Interviewer: One serine in a target helix pairs its backbone directly with a nanobody's backbone. The target is a DUF2513 domain-containing protein from Peptoclostridium sp.

Target sequence: MELDIKHQVLFAIYSEYQKDIPNMQNVNFKSLDMDSLAFRVALLKLQNEGLIDGLVTCPPGTRLAEKVKALLMEGVMPTREGIEYVERKLEVARDLSGREKLKLVSDKLGRLGYEILKEFVAAQFK

Starting nanobody: QVQLVESGGGLVQPGRSLRLSCAASGYIFGLFAMAWYRQAPGKQRELVASISGSGRTKYADSVKGRFTISRDNGKNTVYLQMNSLKPEDTAVYYCNVKGTNYWGQGTQVTVSS

Backbone model:
């Protein structure tokens, strides 16, 4: 399983969503240890693809450079399609509780996440 | 419900070593950067070390060369190896999901003769 920045951001939003009391401001460039611009671009891509919703952005027609300056996370949620996408990618059974889903996904990413992140970092320096 | 449970603190003599552990649950551990903070009596809480999901580390100047942060994403655990301990390292040590308000309860480290 490959993880790029877009997928890392989506999985982090999914992780927060599965908590009893989510706070999407916990998903940020510091907690994911990534470039702030890359994080913001990933959010815009995810919303354009219909995998998340609730991202507050600039009006339509605004240049990308300006859109990335005015993003608000607090209302962000994964869409039904976004949840299904993550659960299909990670082979998570739909009938599990949120706690069970988080543990299963964390265990899977704990085995695979380091190598995927390492490949991603190496590719950025070519 | 995010839970961070620190362990491994204790009373040790100067120059000795301790290894702290922080067991994490309730979130996808491997995606998030983790940090150790400490707070001595009457002082502000300060960053000791942090580690990204990919394993990149950062340290406070006061602990560089003596402390090592590491993680095991398969066990959802972050560690702090503390060597060459000094009395000024005496504090409660807290585990934190970096950039968030998720904290452990803390573990006491006391360095004294």
């Amino acid at each position: 399983m490959e993880l790029d920045i877009k997928h890392q951001v989506l999985f982090a939003i999914y992780s927060e969503y599965q908590k009893d009391i989510p706070n999407m401001q916990n998903v940020n460039f510091k907690s994911l240890d990534m470039d702030s611009l890359a994080f913001r671009v990933a959010l815009l891509k995810l919303q354009n693809e219909g995998l998340i919703d609730g991202l507050v952005t600039c009006p339509p027609g605004t240049r990308l450079a300006e859109k990335v300056k005015a993003l608000l996370m607090e209302g962000v949620m994964p869409t039904r399609e976004g949840i299904e996408y993550v659960e299909r990618k990670l082979e998570v059974a739909r009938d599990l509780s949120g706690r069970e889903k988080l543990k299963l996904v964390s265990d899977k990413l704990g085995r695979l996440g380091y190598e995927i992140l390492k490949e991603f970092v190496a590719a950025q320096f070519k | 419900q995010v839970q961070l449970v620190e362990s491994g603190g204790g009373l040790v003599q100067p120059g000795r070593s301790l290894r702290l552990s922080c067991a994490a649950s309730g979130y996808i551990f491997g995606l998030f950067a983790m940090a150790w903070y400490r707070q001595a009596p009457g002082k502000q809480r300060e960053l000791v070390a942090s580690i990204s999901g990919s394993g990149r580390t950062k340290y406070a100047d006061s602990v560089k060369g003596r402390f090592t942060i590491s993680r095991d994403n398969g066990k959802n655990t972050v560690y702090l190896q503390m060597n060459s301990l000094k009395p000024e390292d005496t504090a409660v040590y807290y585990c934190n999901v970096k950039g968030t308000n998720y904290w452990g309860q803390g573990t006491q480290v006391t360095v004294s003769s």

How should we read the changes?

Designer: Structures and effects on binding alike are computed, not measured. Numbering runs sequentially along each chain, without an antibody scheme. That serine is target Ser31, and all substitutions are in the binder.

Interviewer: Is F29Y+A33G likely to gain or lose affinity?

Designer: The Phe29 and Ala33 backbones hydrogen-bond to target Ser106 and Ser31, respectively. The mutant likely loses much affinity and has no reliable pose. Glycine may loosen CDR1, or the added hydroxyl may fit poorly.

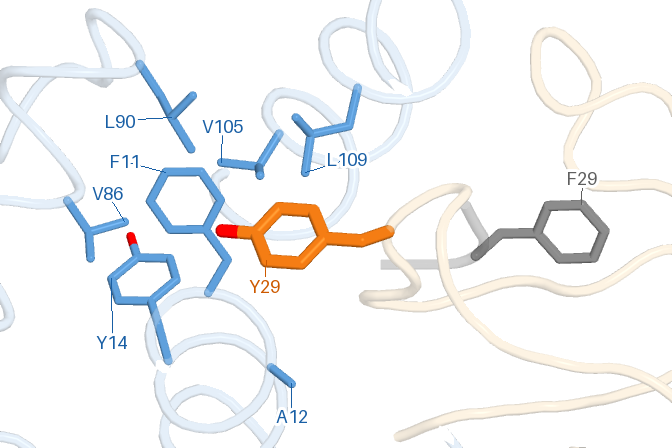
F29Y near target Phe11 and Leu109, with the old side chain gray, the new orange and target residues blue. Dashes in these pictures mark polar contacts in a single prediction; the text counts only contacts that most of the models share.

Interviewer: Is S54D+N101D likely to make the binder stickier?

Designer: Ser54 grazes target Tyr114, and Asn101 grazes target Asn26. No, likely far less sticky, with no dependable placement. Such light contacts don't explain the drop.

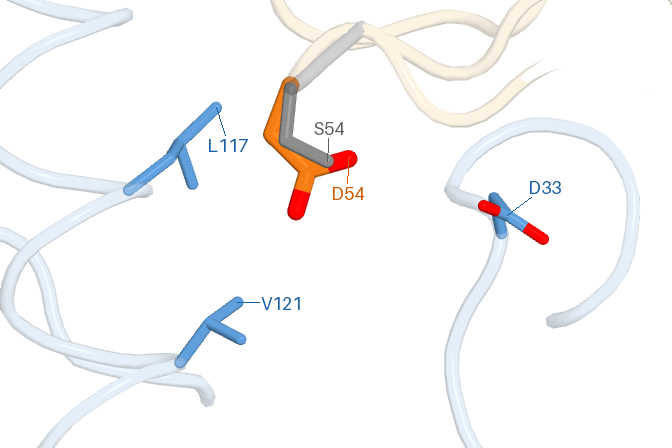
S54D with target Asp33, Leu117 and Val121.

Interviewer: Your verdict on S54D+G99N: tighter, looser or the same?

Designer: Ser54 brushes target Tyr114, while the Gly99 backbone bonds to target Asn28. About the same, by prediction, so the starting design remains our template. Asn99 adds a bond to target Asn28 and touches target Lys30, without evident net benefit. Asp54 finds no lasting partner.

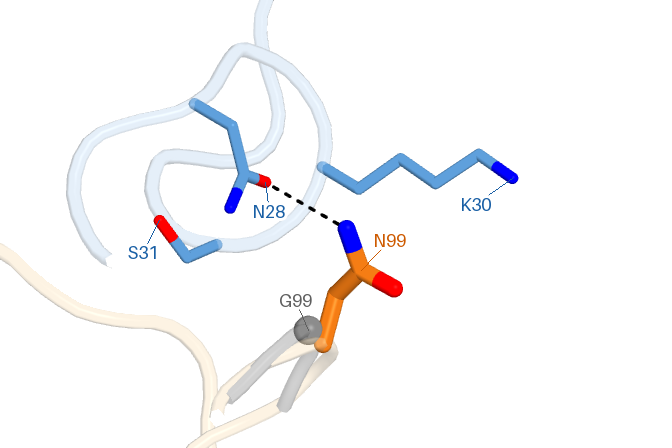
G99N with target Asn28, Lys30 and Ser31.

Interviewer: Does G30I+S54D weaken or strengthen binding?

Designer: Gly30 has no consistent contact, and Ser54 just reaches target Tyr114. It strengthens predicted binding and becomes the template. Ile30 lies against target Leu109, Gly113 and Tyr114, and Asp54 also meets that tyrosine. The Tyr27 backbone gains a bond to target Ser106, though binder Ile28 and Leu31 shed some packing. Since S54D brings no evident gain earlier, isoleucine covering a hydrophobic patch is the likelier cause.

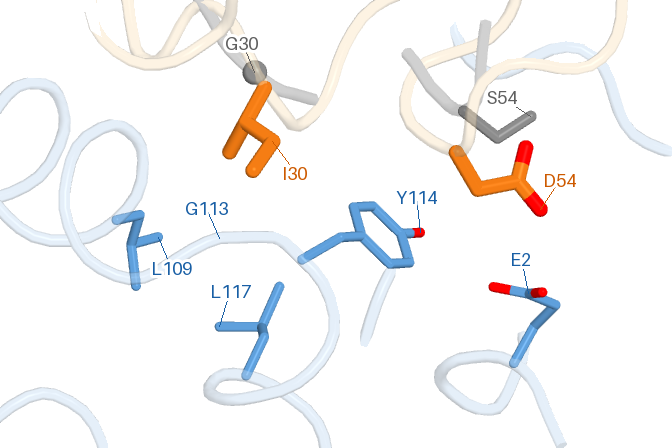
G30I+S54D with target Leu109, Gly113 and Tyr114.

Interviewer: Does Y27T+I30Y+A33R make a better or worse binder?

Designer: Ile30 covers that patch, while the Tyr27 and Ala33 backbones bond to target Ser106 and Ser31. A far worse binder is predicted. Both bonds survive and Arg33 forms a salt bridge with target Asp33, but Tyr30 trades target Gly113 and Tyr114 for Leu117. The ring may fit badly, although its effect isn't isolated.

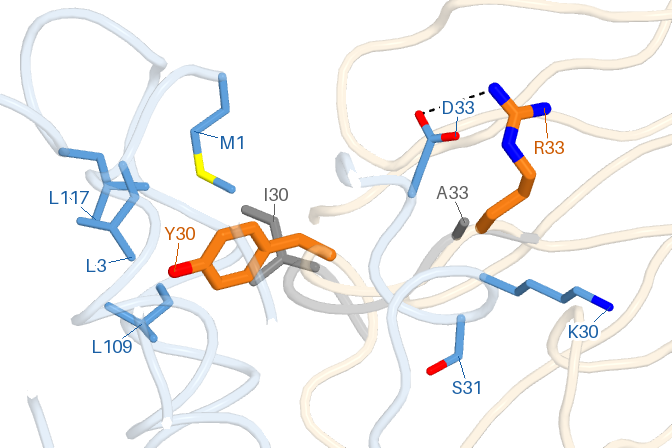
I30Y+A33R with target Ser31, Asp33, Leu109 and Leu117.

Interviewer: Should I30D+T100S gain or lose affinity?

Designer: Ile30 sits on the patch around target Leu109, and Thr100 rests on target Asn26. It likely loses a great deal, and no trustworthy pose emerges. Burying a charge against hydrophobic residues is probably costly.

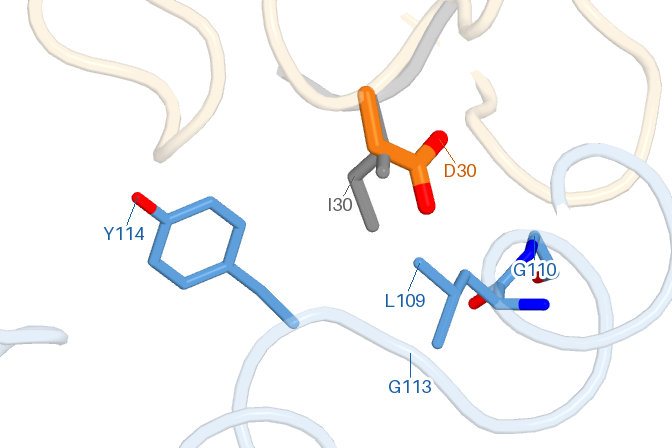
I30D with target Leu109, Gly113 and Tyr114.

Interviewer: Would F32V+D54R+Y102N be stickier?

Designer: Phe32 contacts target Ala12, Ser31 and Leu32, Asp54 meets target Tyr114, and Tyr102 bonds to target Lys19 and Asn26. No, likely less sticky. Arg54 retains the tyrosine contact, but Val32 and Asn102 hardly reach the target, suggesting that they are too short to replace the rings.

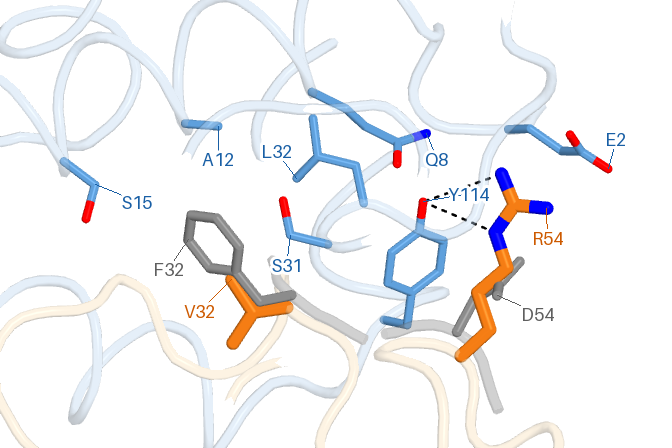
F32V+D54R with target Ala12, Ser31, Leu32 and Tyr114.

Interviewer: Tighter, looser or the same for M34E+D54S+N101D?

Designer: Met34 lacks a regular target partner, Asp54 touches target Tyr114, and Asn101 skims target Asn26. Tighter, as modelled, and this becomes the template. Asp101 bonds to target Asn26 through backbone and side chain, Ser54 keeps the tyrosine contact, and Glu34 makes no stable contact. The Leu31 backbone gains a bond to target Gln8, and Tyr102 settles against target Lys19.

The new bonds may help, but no substitution earns sole credit. N101D fares badly earlier alongside Gly30 and Asp54, so context seems to matter.

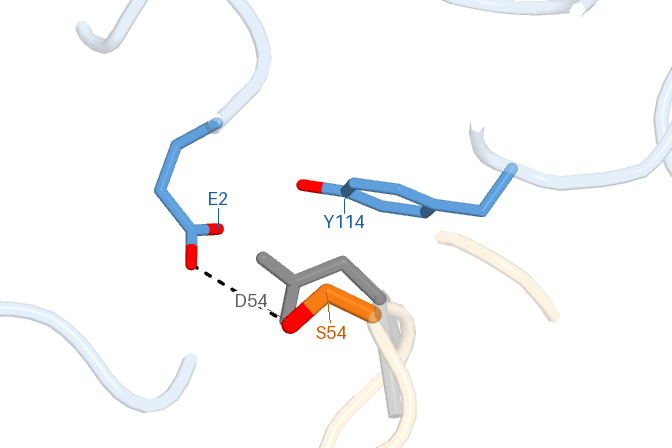
D54S with target Glu2 and Tyr114.

Interviewer: Does F29D+L31F strengthen or weaken binding?

Designer: The Phe29 backbone bonds to target Ser106, while Leu31 engages target Gln8 and Phe11. It sharply weakens predicted binding, leaving the pose uncertain. Losing one ring and crowding in another may distort CDR1.

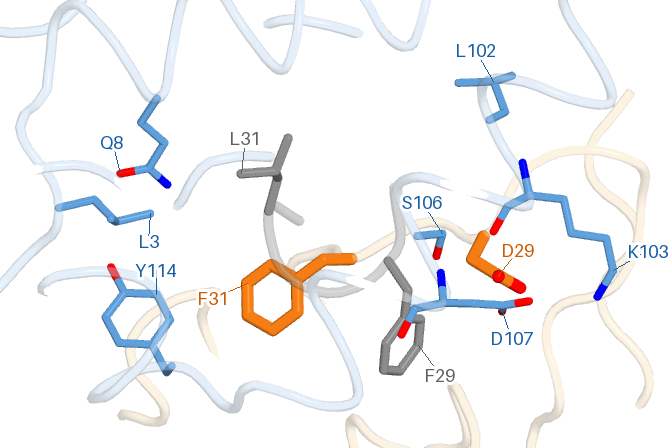
F29D+L31F with target Gln8, Ser106 and Asp107.

Interviewer: Is the binder better or worse with A33D+G99Y+Y102Q?

Designer: The Ala33 and Gly99 backbones hold target Ser31 and Asn28, and Tyr102 now bonds to target Glu16 and Asn26. Much worse, by prediction, with no convincing placement. Asp33 on the binder could repel the target's own Asp33, and Tyr99 could be too bulky.

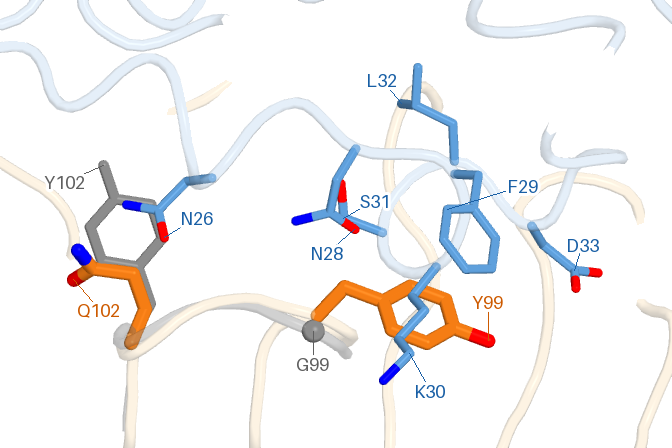
G99Y+Y102Q with target Asn26, Asn28 and Ser31.

Interviewer: Is affinity likely to rise or fall with G26K+S54E?

Designer: Gly26 brushes target Lys19 and Leu102, and Ser54 rests against target Tyr114. It likely falls steeply, and the pose is unresolved. Lysine might repel target Lys19 or disturb a turn that needs glycine, though glutamate could also contribute.

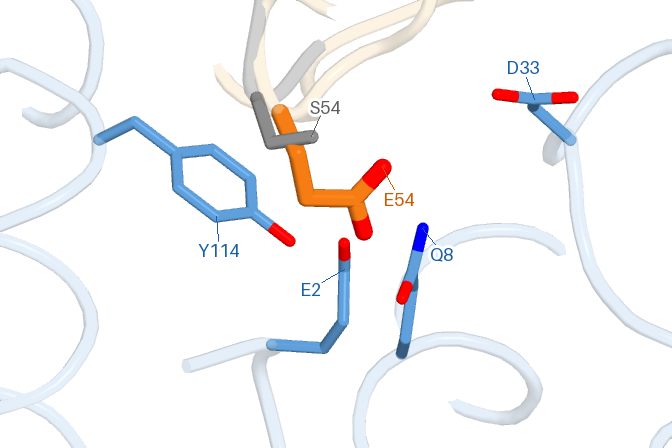
S54E with target Glu2, Asp33 and Tyr114.

Interviewer: Does I30L+F32I make it stickier?

Designer: Ile30 now spans target Leu109, Gly113, Tyr114 and Leu117, while Phe32 covers target Ala12, Ser31 and Leu32. No, likely far less sticky, without a credible pose. Both replacements are hydrophobic, so shape apparently matters at one or both positions.

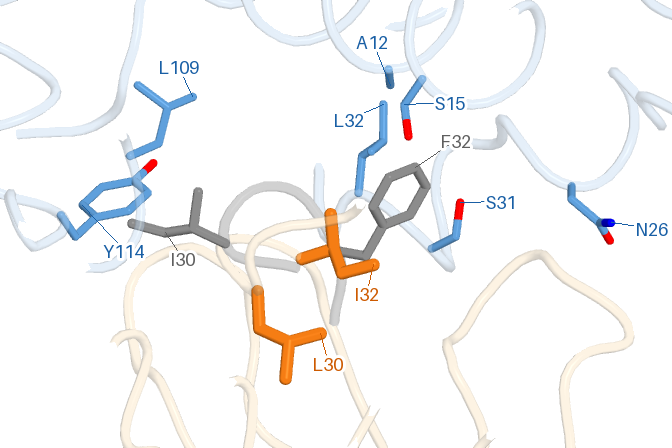
I30L+F32I with target Ala12, Leu32, Leu109 and Tyr114.

Interviewer: What is the verdict on K98D+G99E?

Designer: The Lys98 and Gly99 backbones bond to target Ser31 and Asn28. Much looser binding is expected, with no settled arrangement. Adjacent negative charges and the loss of glycine may bend CDR3 away from those bonds.

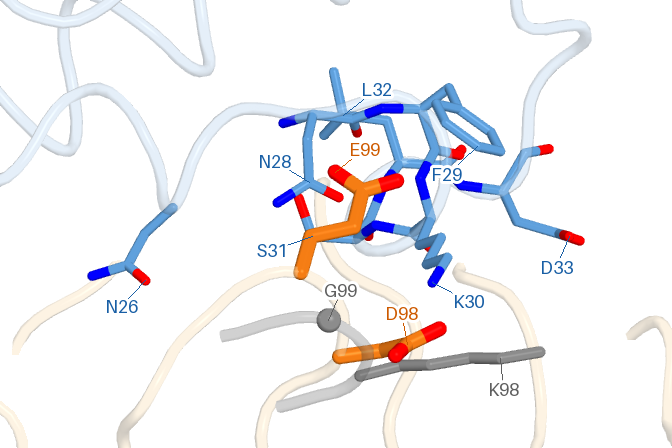
K98D+G99E with target Asn28, Lys30 and Ser31.

Interviewer: Does T100N+Y102H weaken or strengthen binding?

Designer: Thr100 touches target Asn26, and Tyr102 engages target Glu16, Lys19 and Asn26. Neither; predicted binding is about steady, and the template stays. Asn100 only grazes target Asn26, His102 disengages, and Gly99 and Asp101 lose their bonds. New packing may compensate: binder Ile28, Val97 and Lys98 meet target Tyr14, Ser31 and Lys30, respectively.

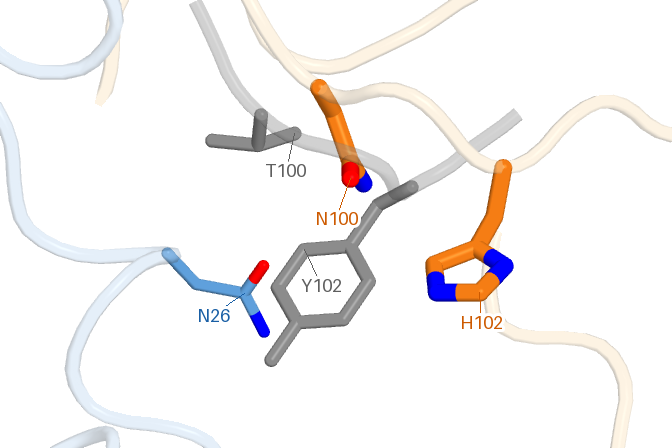
T100N+Y102H with target Asn26.

Interviewer: Would Y27L+G53L+Y102H give a better or worse binder?

Designer: The Tyr27 backbone bonds to target Ser106, Gly53 skims target Tyr114, and Tyr102 bonds to target Glu16 and Asn26. A far worse one, as computed. Leu27 keeps its bond, Leu53 meets target Tyr114, and His102 bonds to target Lys19 and Asn26, but Leu31 loses its bond to target Gln8. These contacts hardly explain so large a drop. Since the previous mutant tolerates histidine, suspicion falls on the new leucines.

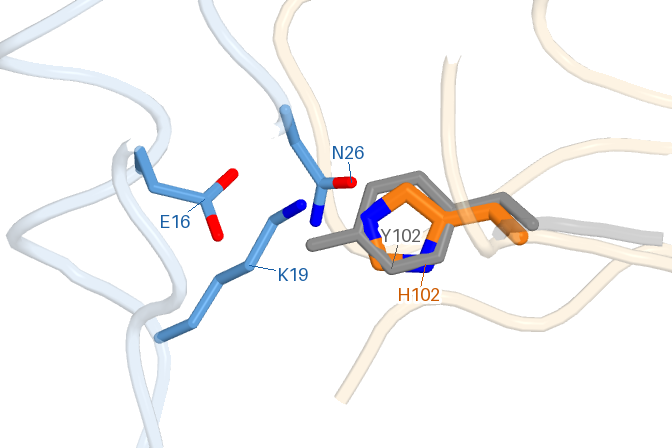
Y102H with target Glu16, Lys19 and Asn26.

Interviewer: Is F32V+G53A+D101Y likely to gain or lose affinity?

Designer: Phe32 lies on target Ala12, Ser31 and Leu32, Gly53 brushes target Tyr114, and Asp101 bonds to target Asn26. It likely loses heavily, with no reliable pose. Valine may again be too small, though the other substitutions could share the blame.

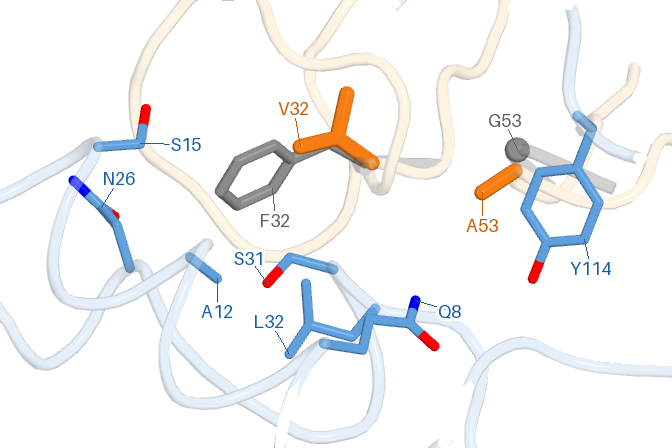
F32V+G53A with target Ala12, Ser31, Leu32 and Tyr114.

Interviewer: Which design comes out best overall?

Designer: The one carrying G30I+M34E+N101D, with position 54 back to serine. Its predicted binding is far better than the start's, and its interface is confidently modelled.

Final sequence: QVQLVESGGGLVQPGRSLRLSCAASGYIFILFAEAWYRQAPGKQRELVASISGSGRTKYADSVKGRFTISRDNGKNTVYLQMNSLKPEDTAVYYCNVKGTDYWGQGTQVTVSS

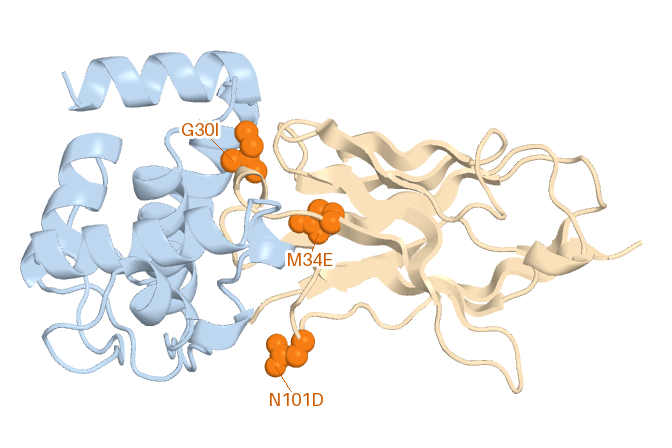
The final complex, with the target pale blue, the binder pale orange and side chains differing from the start as orange spheres.

Interviewer: What does this target want from a binder?

Designer: The predictions favor a closely fitted, hydrophobic CDR1. That means isoleucine at 30 against target Leu109, Gly113, Tyr114 and Leu117, leucine at 31 on target Phe11, and phenylalanine at 32 over target Ala12, Ser31 and Leu32. Backbone bonds to target Ser15, Ser31 and Ser106 secure the loop, with Ile28, Phe29 and Ala33 retained.

In CDR3, they favor Asp101 facing target Asn26 in this background, while tolerating Asn99 or the Asn100 and His102 pair. They argue for keeping glycine at 26 and 53, and against charge or a ring at 30, a smaller side chain at 32, or paired acids at 98 and 99. All of these preferences are inferred from combined substitutions.